A protein surface that mixes aromatic and aliphatic side chains with charged groups poses a double problem: a binder must cover the greasy parts closely without stranding polar atoms away from water. Here that surface belonged to a Rap1a immunity protein domain-containing protein from Alphaproteobacteria.

Target sequence: MRKAFYLLSITIVMCLNFEKANSDQWYKGGSAPFTVRDYAVACSKKSGIWINFCLAYIQGVRDYARDLNDAGYTQLFLTGRGQLFCLPKNIPLAELRNVFLLWANENPKSWNLVGASGIASAFAETWPCKLGK

Starting 64-residue minibinder: SRMPRPLRLSLRGFLRPARSGPDTSPEAQAFIAALSDYLDAVENSDDDDEVDRARRAFLAVLYA

Backbone model:
């Protein structure tokens, strides 16, 4: 009986410490990424400077995914970390912006996600990749 | 490991229009100033409250 009590107590302490250690380290100091909501607002502006802010960010998401695909890292995205997306060749950034905005409007529960995570989800839903044999 | 930080650079110089003129809107000027201040604070400030204020100031321009 004493050994079982000891093991239970150790397990509870370890679980509690594990949960505390897994939070907050990624976004300290006001350097947290802007959210899906923030970028949806920026991408909805009519001003050229805000449109450029929007498109520059979307371009970064597009370019990173394309670089990973070219380097053969497609397998990493399919191991449960997120969906890959397979953009059509020569797709304009304005179309990518429109796809993101439609997705954001349909997904209000996702508005607090990191902007890139929402953008990538919008693209993965619209252009899923087919895995090879 | 993190990428090494470069020499301190002011982002205002990179974000300013090469030729400011009468057609540069107040909205574009507010964007450049607020974004540059936020990114400069992220890179160069060790005061978390300063970074938070600059972030909030930029987002206030966005949500205006």
């Amino acid at each position: 009986m004493r050994k079982a009590f000891y093991l239970l107590s150790i397990t509870i302490v370890m679980c509690l410490n594990f949960e505390k250690a897994n939070s907050d380290q990624w976004y300290k100091g006001g350097s947290a990424p802007f959210t899906v909501r923030d970028y949806a607002v920026a991408c909805s502006k009519k001003s050229g400077i805000w449109i450029n802010f929007c498109l520059a960010y979307i371009q970064g998401v597009r370019d990173y995914a394309r670089d990973l695909n070219d380097a053969g890292y497609t397998q990493l995205f399919l191991t449960g970390r997120g969906q890959l997306f397979c953009l059509p060749k020569n797709i304009p950034l304005a179309e990518l912006r429109n796809v993101f905005l439609l997705w954001a409007n349909e997904n209000p529960k996702s508005w607090n996600l990191v902007g890139a995570s929402g953008i990538a989800s919008a693209f993965a839903e619209t252009w899923p990749c087919k895995l090879g044999k | 490991s993190r990428m090494p930080r470069p020499l301190r650079l002011s982002l205002r110089g990179f974000l300013r229009p090469a030729r400011s003129g009468p057609d540069t809107s107040p909205e574009a000027q507010a964007f450049i100033a607020a974004l540059s201040d936020y990114l400069d604070a992220v890179e160069n400030s060790d005061d978390d409250d300063e970074v938070d204020r600059a972030r909030r100031a930029f987002l206030a321009v966005l949500y205006a």

All structures and binding outcomes below were predicted by computer, and none was measured. Each variant was built from, and compared with, the best design so far, called the parent sequence.

The first variant was F31I/R55S. Phe31, on binder helix 2, lay against target Ile49, Trp50 and Phe53, while Arg55, on helix 3, touched target Phe34 and hydrogen-bonded to the backbone of Ala32 and Pro33. The pair was predicted to make a looser binder. No reliable binding arrangement emerged, and neither substitution could be blamed alone.

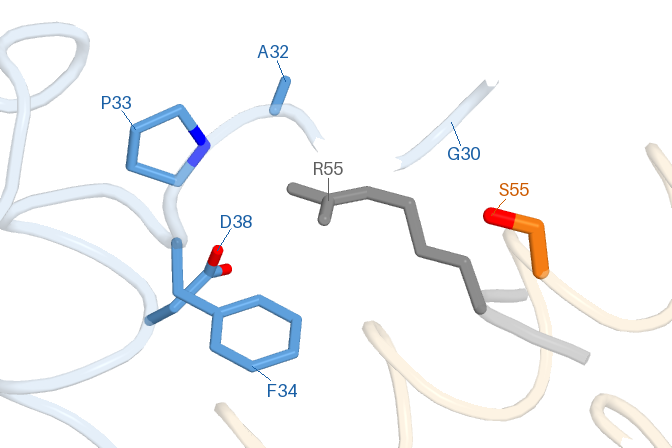
R55S laid onto the parent's pose near target Ala32, Pro33 and Phe34, with the old side chain gray, the new one orange and target residues blue. Dashes in these pictures mark polar contacts in a single prediction; the text counts only contacts that most of the models share.

L35F changed a helix 2 leucine that had no consistent target contact. The binding prediction improved, and this variant became the parent sequence. Phe35 met target Phe53, suggesting that the larger ring bridged a gap in this pose.

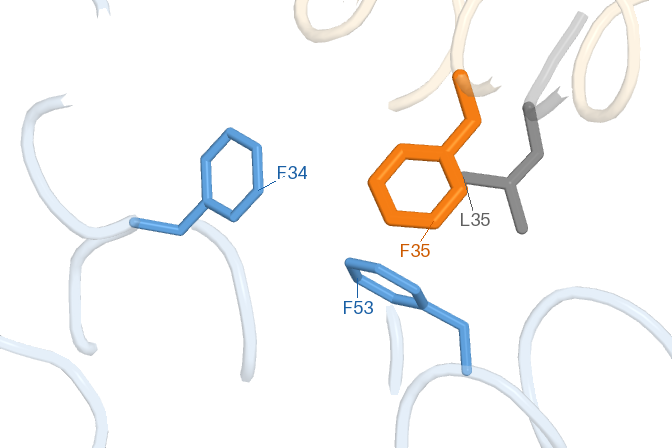
L35F beside target Phe34 and Phe53.

D48T/L62Y altered helix 3, where Asp48 touched target Gly29. Binder Leu62 sat among target Asp38, Val41, Ala42 and Trp50, its backbone hydrogen-bonded to Lys45. With both substitutions in place, the target was predicted to be engaged far worse. The binder could not be placed with confidence. Tyrosine may have overcrowded the leucine's niche, although its effect was not isolated.

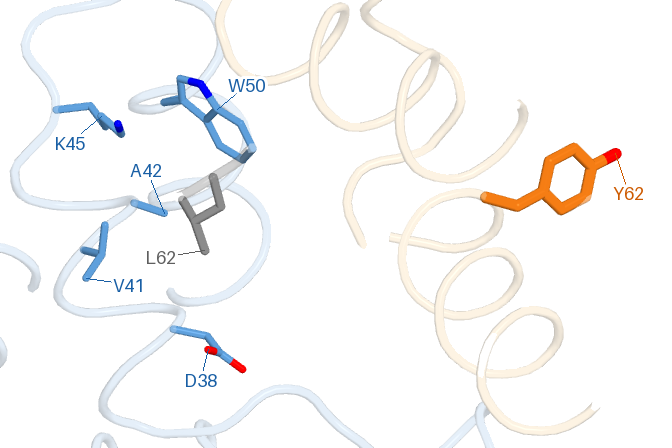
L62Y laid onto the parent's pose among target Asp38, Val41, Ala42, Lys45 and Trp50.

F35V replaced the binder ring resting on target Phe53. The modelled interaction suffered, and no dependable complex was found. Valine is short and branches at its beta carbon, so it probably offered both less reach and less helix stability.

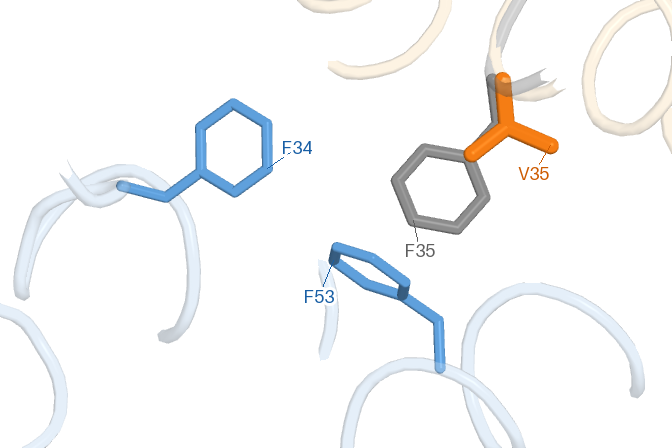
F35V near target Phe34 and Phe53.

F31V changed only the binder residue covering target Ile49, Trp50 and Phe53. It was expected to make a far looser binder than the parent sequence. The new geometry was uncertain, but valine was plausibly too short to span these hydrophobic side chains.

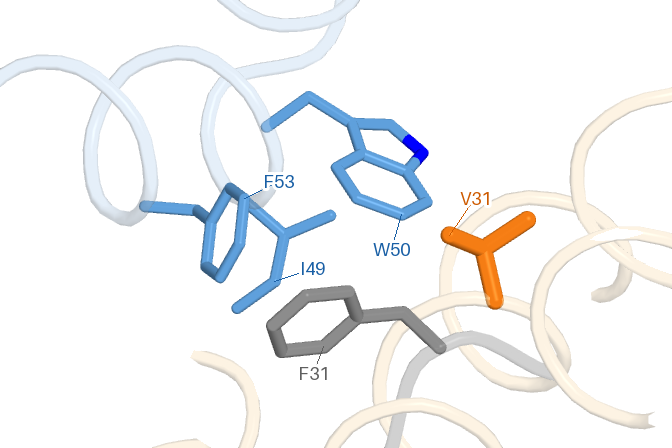
F31V laid onto the parent's pose against target Ile49, Trp50 and Phe53.

F31Q/R55T replaced the same phenylalanine along with binder Arg55, which lay against target Gly30 and Phe34 and still bonded to the Ala32 and Pro33 backbone. Predicted binding weakened greatly, leaving no trustworthy structure. A polar amide would seem ill suited to the hydrophobic patch, though losing the arginine may also have mattered.

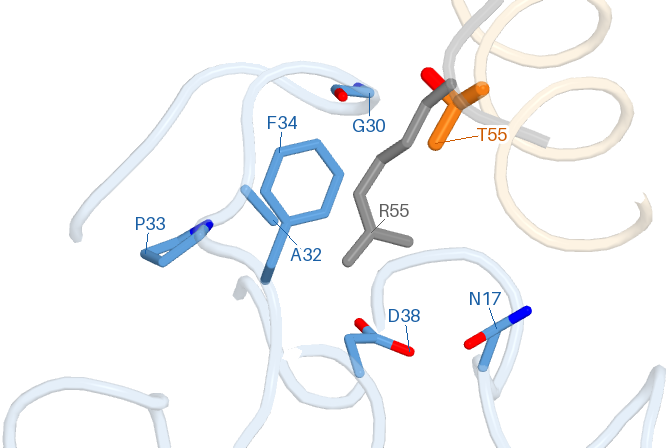
R55T laid onto the parent's pose near target Gly30, Ala32, Pro33 and Phe34.

P22R/V42A changed a binder loop proline with no lasting target contact and a helix 2 valine that grazed target Ser31. With these in place, the target was engaged better in the model, and both were carried forward. Neither new residue made steady contact, so the cause was unclear. Elsewhere, binder Ile32 reached target Ile49, binder Asp52 met target Gly29, and binder Asp48 bonded to the target's Gly30 backbone, while binder Ala64 lost its backbone bond to target Lys45.

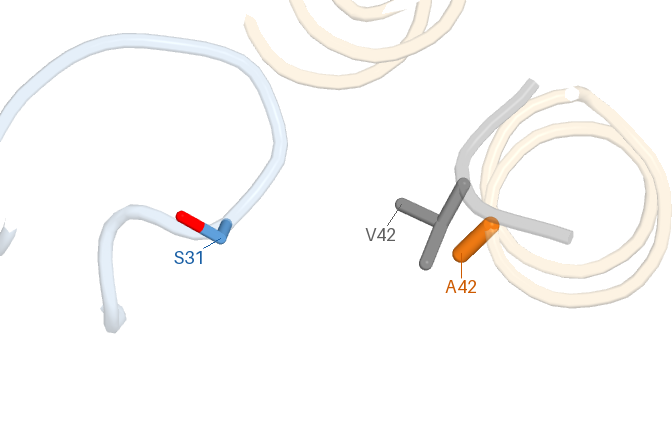
V42A near target Ser31.

In E27F/L59K, the original helix 2 glutamate had leaned on and hydrogen-bonded to target Trp50, and the helix 3 leucine had touched target Phe34 and Asp38. The computed interaction suffered badly, with no credible placement of the binder. Removing a hydrogen-bond acceptor and putting charge beside an aromatic ring were both possible costs.

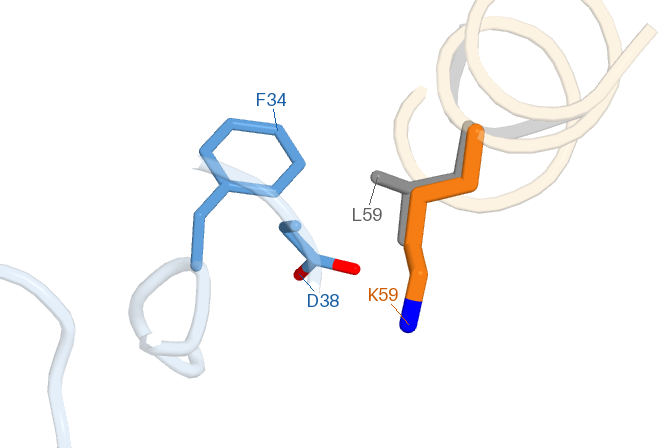
L59K beside target Phe34 and Asp38.

F31W enlarged the binder ring facing target Ile49, Trp50 and Phe53. The prediction was for a much looser binder, and its position could not be established. The indole was probably too bulky, which, taken with the valine result, suggested a narrow tolerance for size.

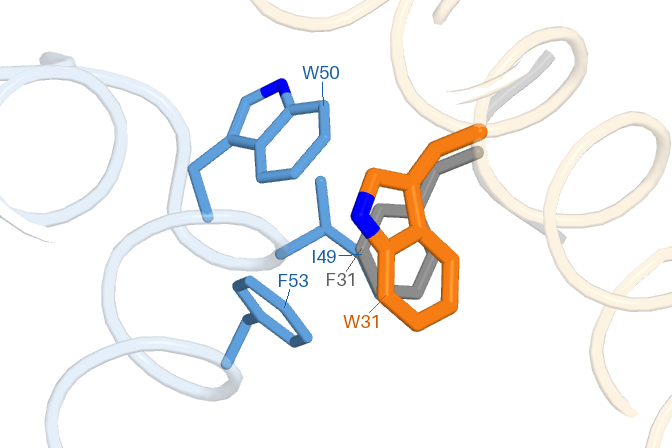
F31W with target Ile49, Trp50 and Phe53.

M3V/F35L changed a binder loop methionine that lacked stable target contact and returned Phe35, the partner of target Phe53, to leucine. The predicted interaction benefited, giving a new parent sequence. The binder shifted: Val3 met target Pro33 and Phe34, and Leu35 now reached target Phe53, apparently making a ring unnecessary. Binder Pro4 gained target Leu68 and Tyr73, and binder Pro6 gained target Tyr64, although binder Glu27 left target Trp50. The broader N-terminal contact may explain the gain, but neither substitution could be credited alone.

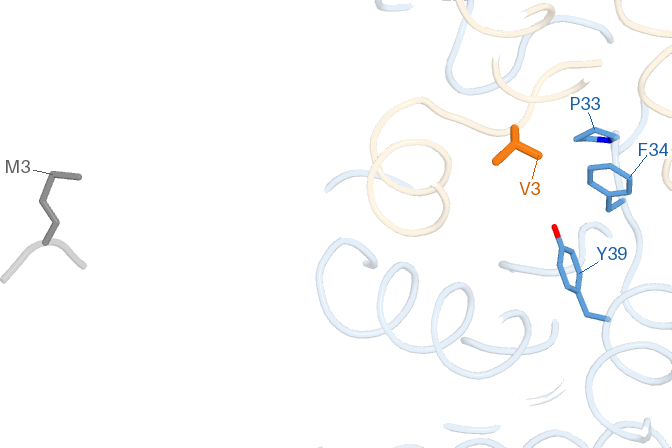
M3V near target Pro33, Phe34 and Tyr39, with the old binder laid onto the new pose.

L11F/I32Y altered a helix 1 leucine lying on target Phe53, Ala56 and Tyr57 and a helix 2 isoleucine touching target Ile49. With this pair, modelled engagement was far worse than with the parent sequence. Tyr32 kept the isoleucine's contact, but Phe11 had no steady partner, and the binder moved, taking its Val3 off target Pro33 and Phe34. Possibly the ring could not fit where Leu11 had.

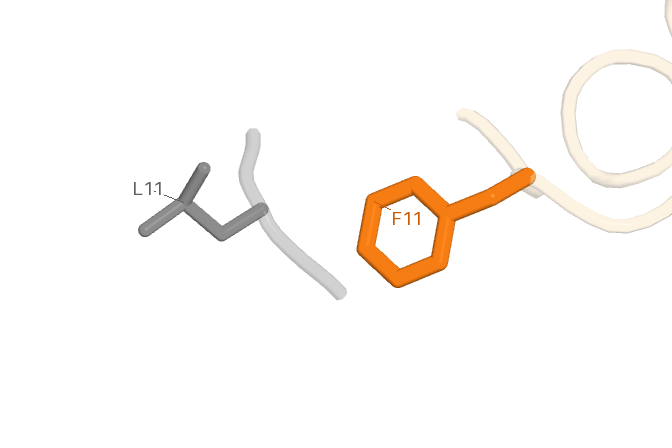
L11F with the old binder laid onto the new pose and no target residue close enough to draw.

F31L put an aliphatic side chain in place of the binder ring against target Ile49, Trp50 and Phe53. The binding prediction improved greatly, and the substitution was kept. Leu31 retained those partners, binder Glu27 regained its hydrogen bond to target Trp50, and binder Ala28 took over from Ile32 against target Ile49. Leucine, longer than valine, slimmer than the aromatics and free of isoleucine's beta branch, probably let helix 2 settle more comfortably while keeping the contact nonpolar.

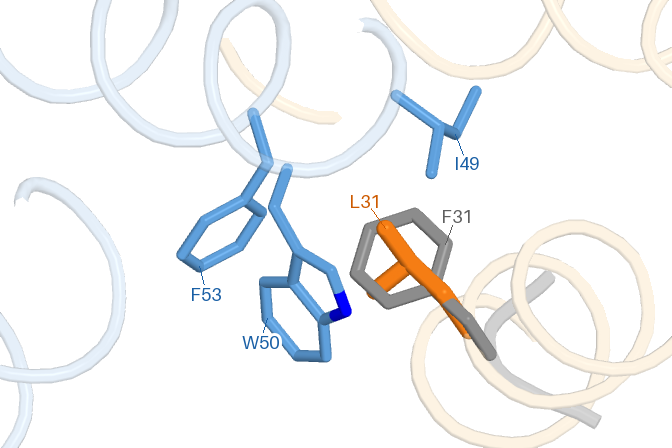
F31L against target Ile49, Trp50 and Phe53.

L59I/L62E changed two helix 3 leucines, the first touching target Phe34 and Asp38, the second lodged among target Asp38, Val41, Ala42 and Trp50. The predicted interaction suffered severely, and no convincing complex remained. Glutamate would bring negative charge into a largely nonpolar niche beside an aspartate, a likely penalty, though the isoleucine may have contributed.

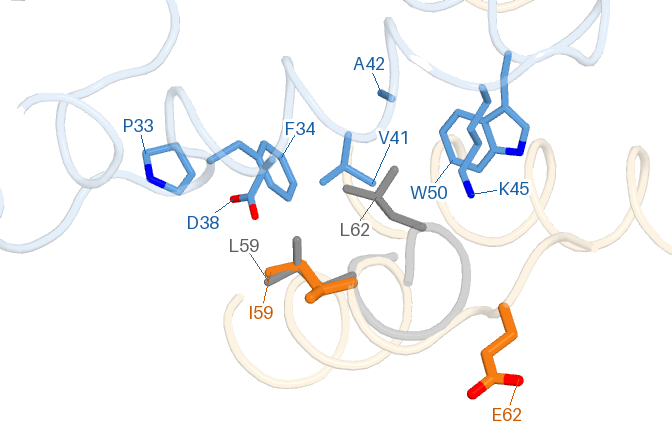
L59I/L62E laid onto the parent's pose near target Phe34, Asp38, Val41, Ala42 and Trp50.

L59K, this time alone, replaced the binder leucine adjoining target Phe34 and Asp38. It was predicted to loosen binding. Lys59 kept both neighbors and formed a salt bridge with the aspartate, but the binder shifted, separating its Val3 from target Pro33 and Phe34 and its Pro4 from target Leu68. The ion pair apparently did not repay the rearrangement and the cost of stripping water from the charges.

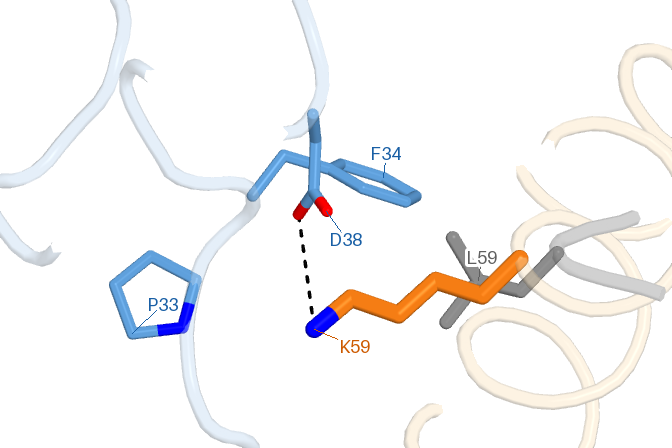
L59K with target Pro33, Phe34 and Asp38.

S10Y enlarged a helix 1 serine that only brushed target Ala56, Gly60 and Tyr64. Predicted binding was essentially unchanged, and the parent sequence was retained. Tyr10 lay against target Gln59, Gly60, Asp63 and Tyr64 and hydrogen-bonded to the aspartate, but binder Leu11 and Phe14 lost touch with target Ala56. The gains and losses may have cancelled.

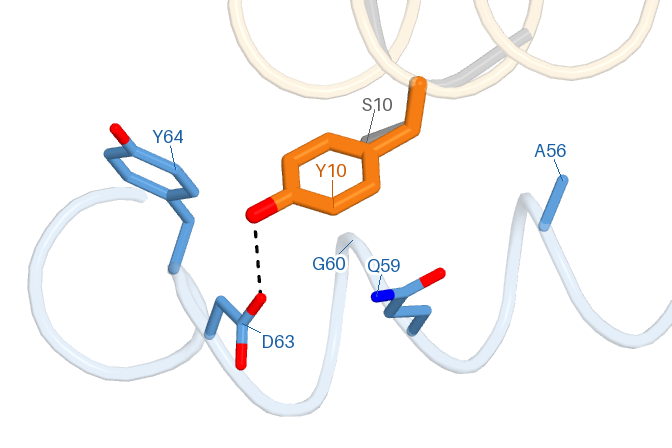
S10Y near target Ala56, Gln59, Gly60, Asp63 and Tyr64, with the old binder laid onto the new pose.

A18M/L59A lengthened a helix 1 alanine that skimmed target Ile49 and shortened the binder leucine resting on target Phe34 and Asp38. With both in place, the target was predicted to be engaged far worse. Met18 settled against target Ile49, but Ala59 scarcely reached target Phe34, and the binder shifted, again losing contacts at its Val3 and Pro4. The resemblance to L59K suggested, without proving, that losing the leucine was responsible.

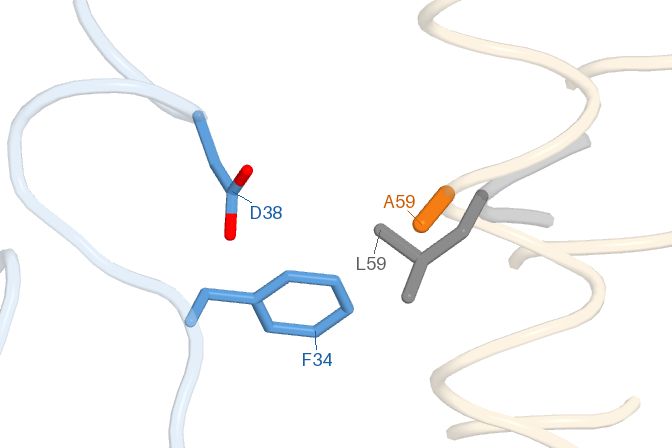
L59A beside target Phe34 and Asp38.

The best design overall was therefore the F31L variant, which carried M3V/P22R/F31L/V42A relative to the start. It was predicted to bind far better than the starting design, with a confidently modelled interface.

Final sequence: SRVPRPLRLSLRGFLRPARSGRDTSPEAQALIAALSDYLDAAENSDDDDEVDRARRAFLAVLYA

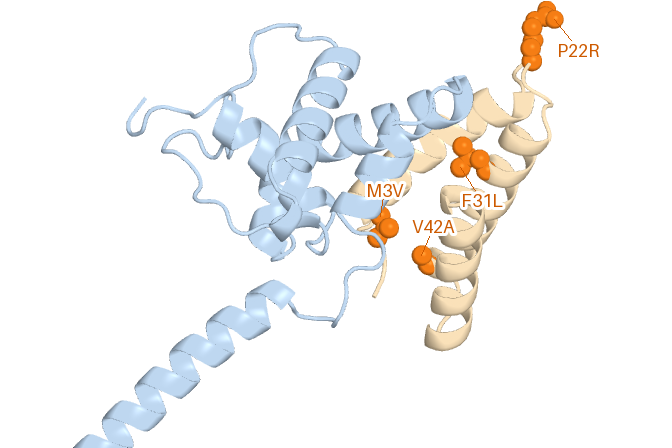
The final complex, with the target pale blue, the binder pale orange and side chains that differ from the start as orange spheres.

For this target, the predictions favored closely fitted hydrophobic side chains edged by hydrogen bonds. The target's Ile49, Trp50 and Phe53 patch was best served by leucine at binder position 31, with Leu11, Phe14, Leu35 and Phe58 around it. Binder Leu59 and Leu62 covered target Phe34, Asp38, Val41 and Ala42, while binder Val3, Pro4, Pro6 and Leu7 extended the nonpolar footprint. Binder Glu27 hydrogen-bonded to target Ser47 and Trp50, and binder Tyr63 to target Asp38, though neither was tested alone. The predictions disfavored valine at binder positions 31 and 35, tryptophan at 31 and lysine at 59. Paired substitutions also argued, less conclusively, against a polar residue at 31 and against replacing the leucines at 11 and 62 with anything bulkier or, at 62, acidic.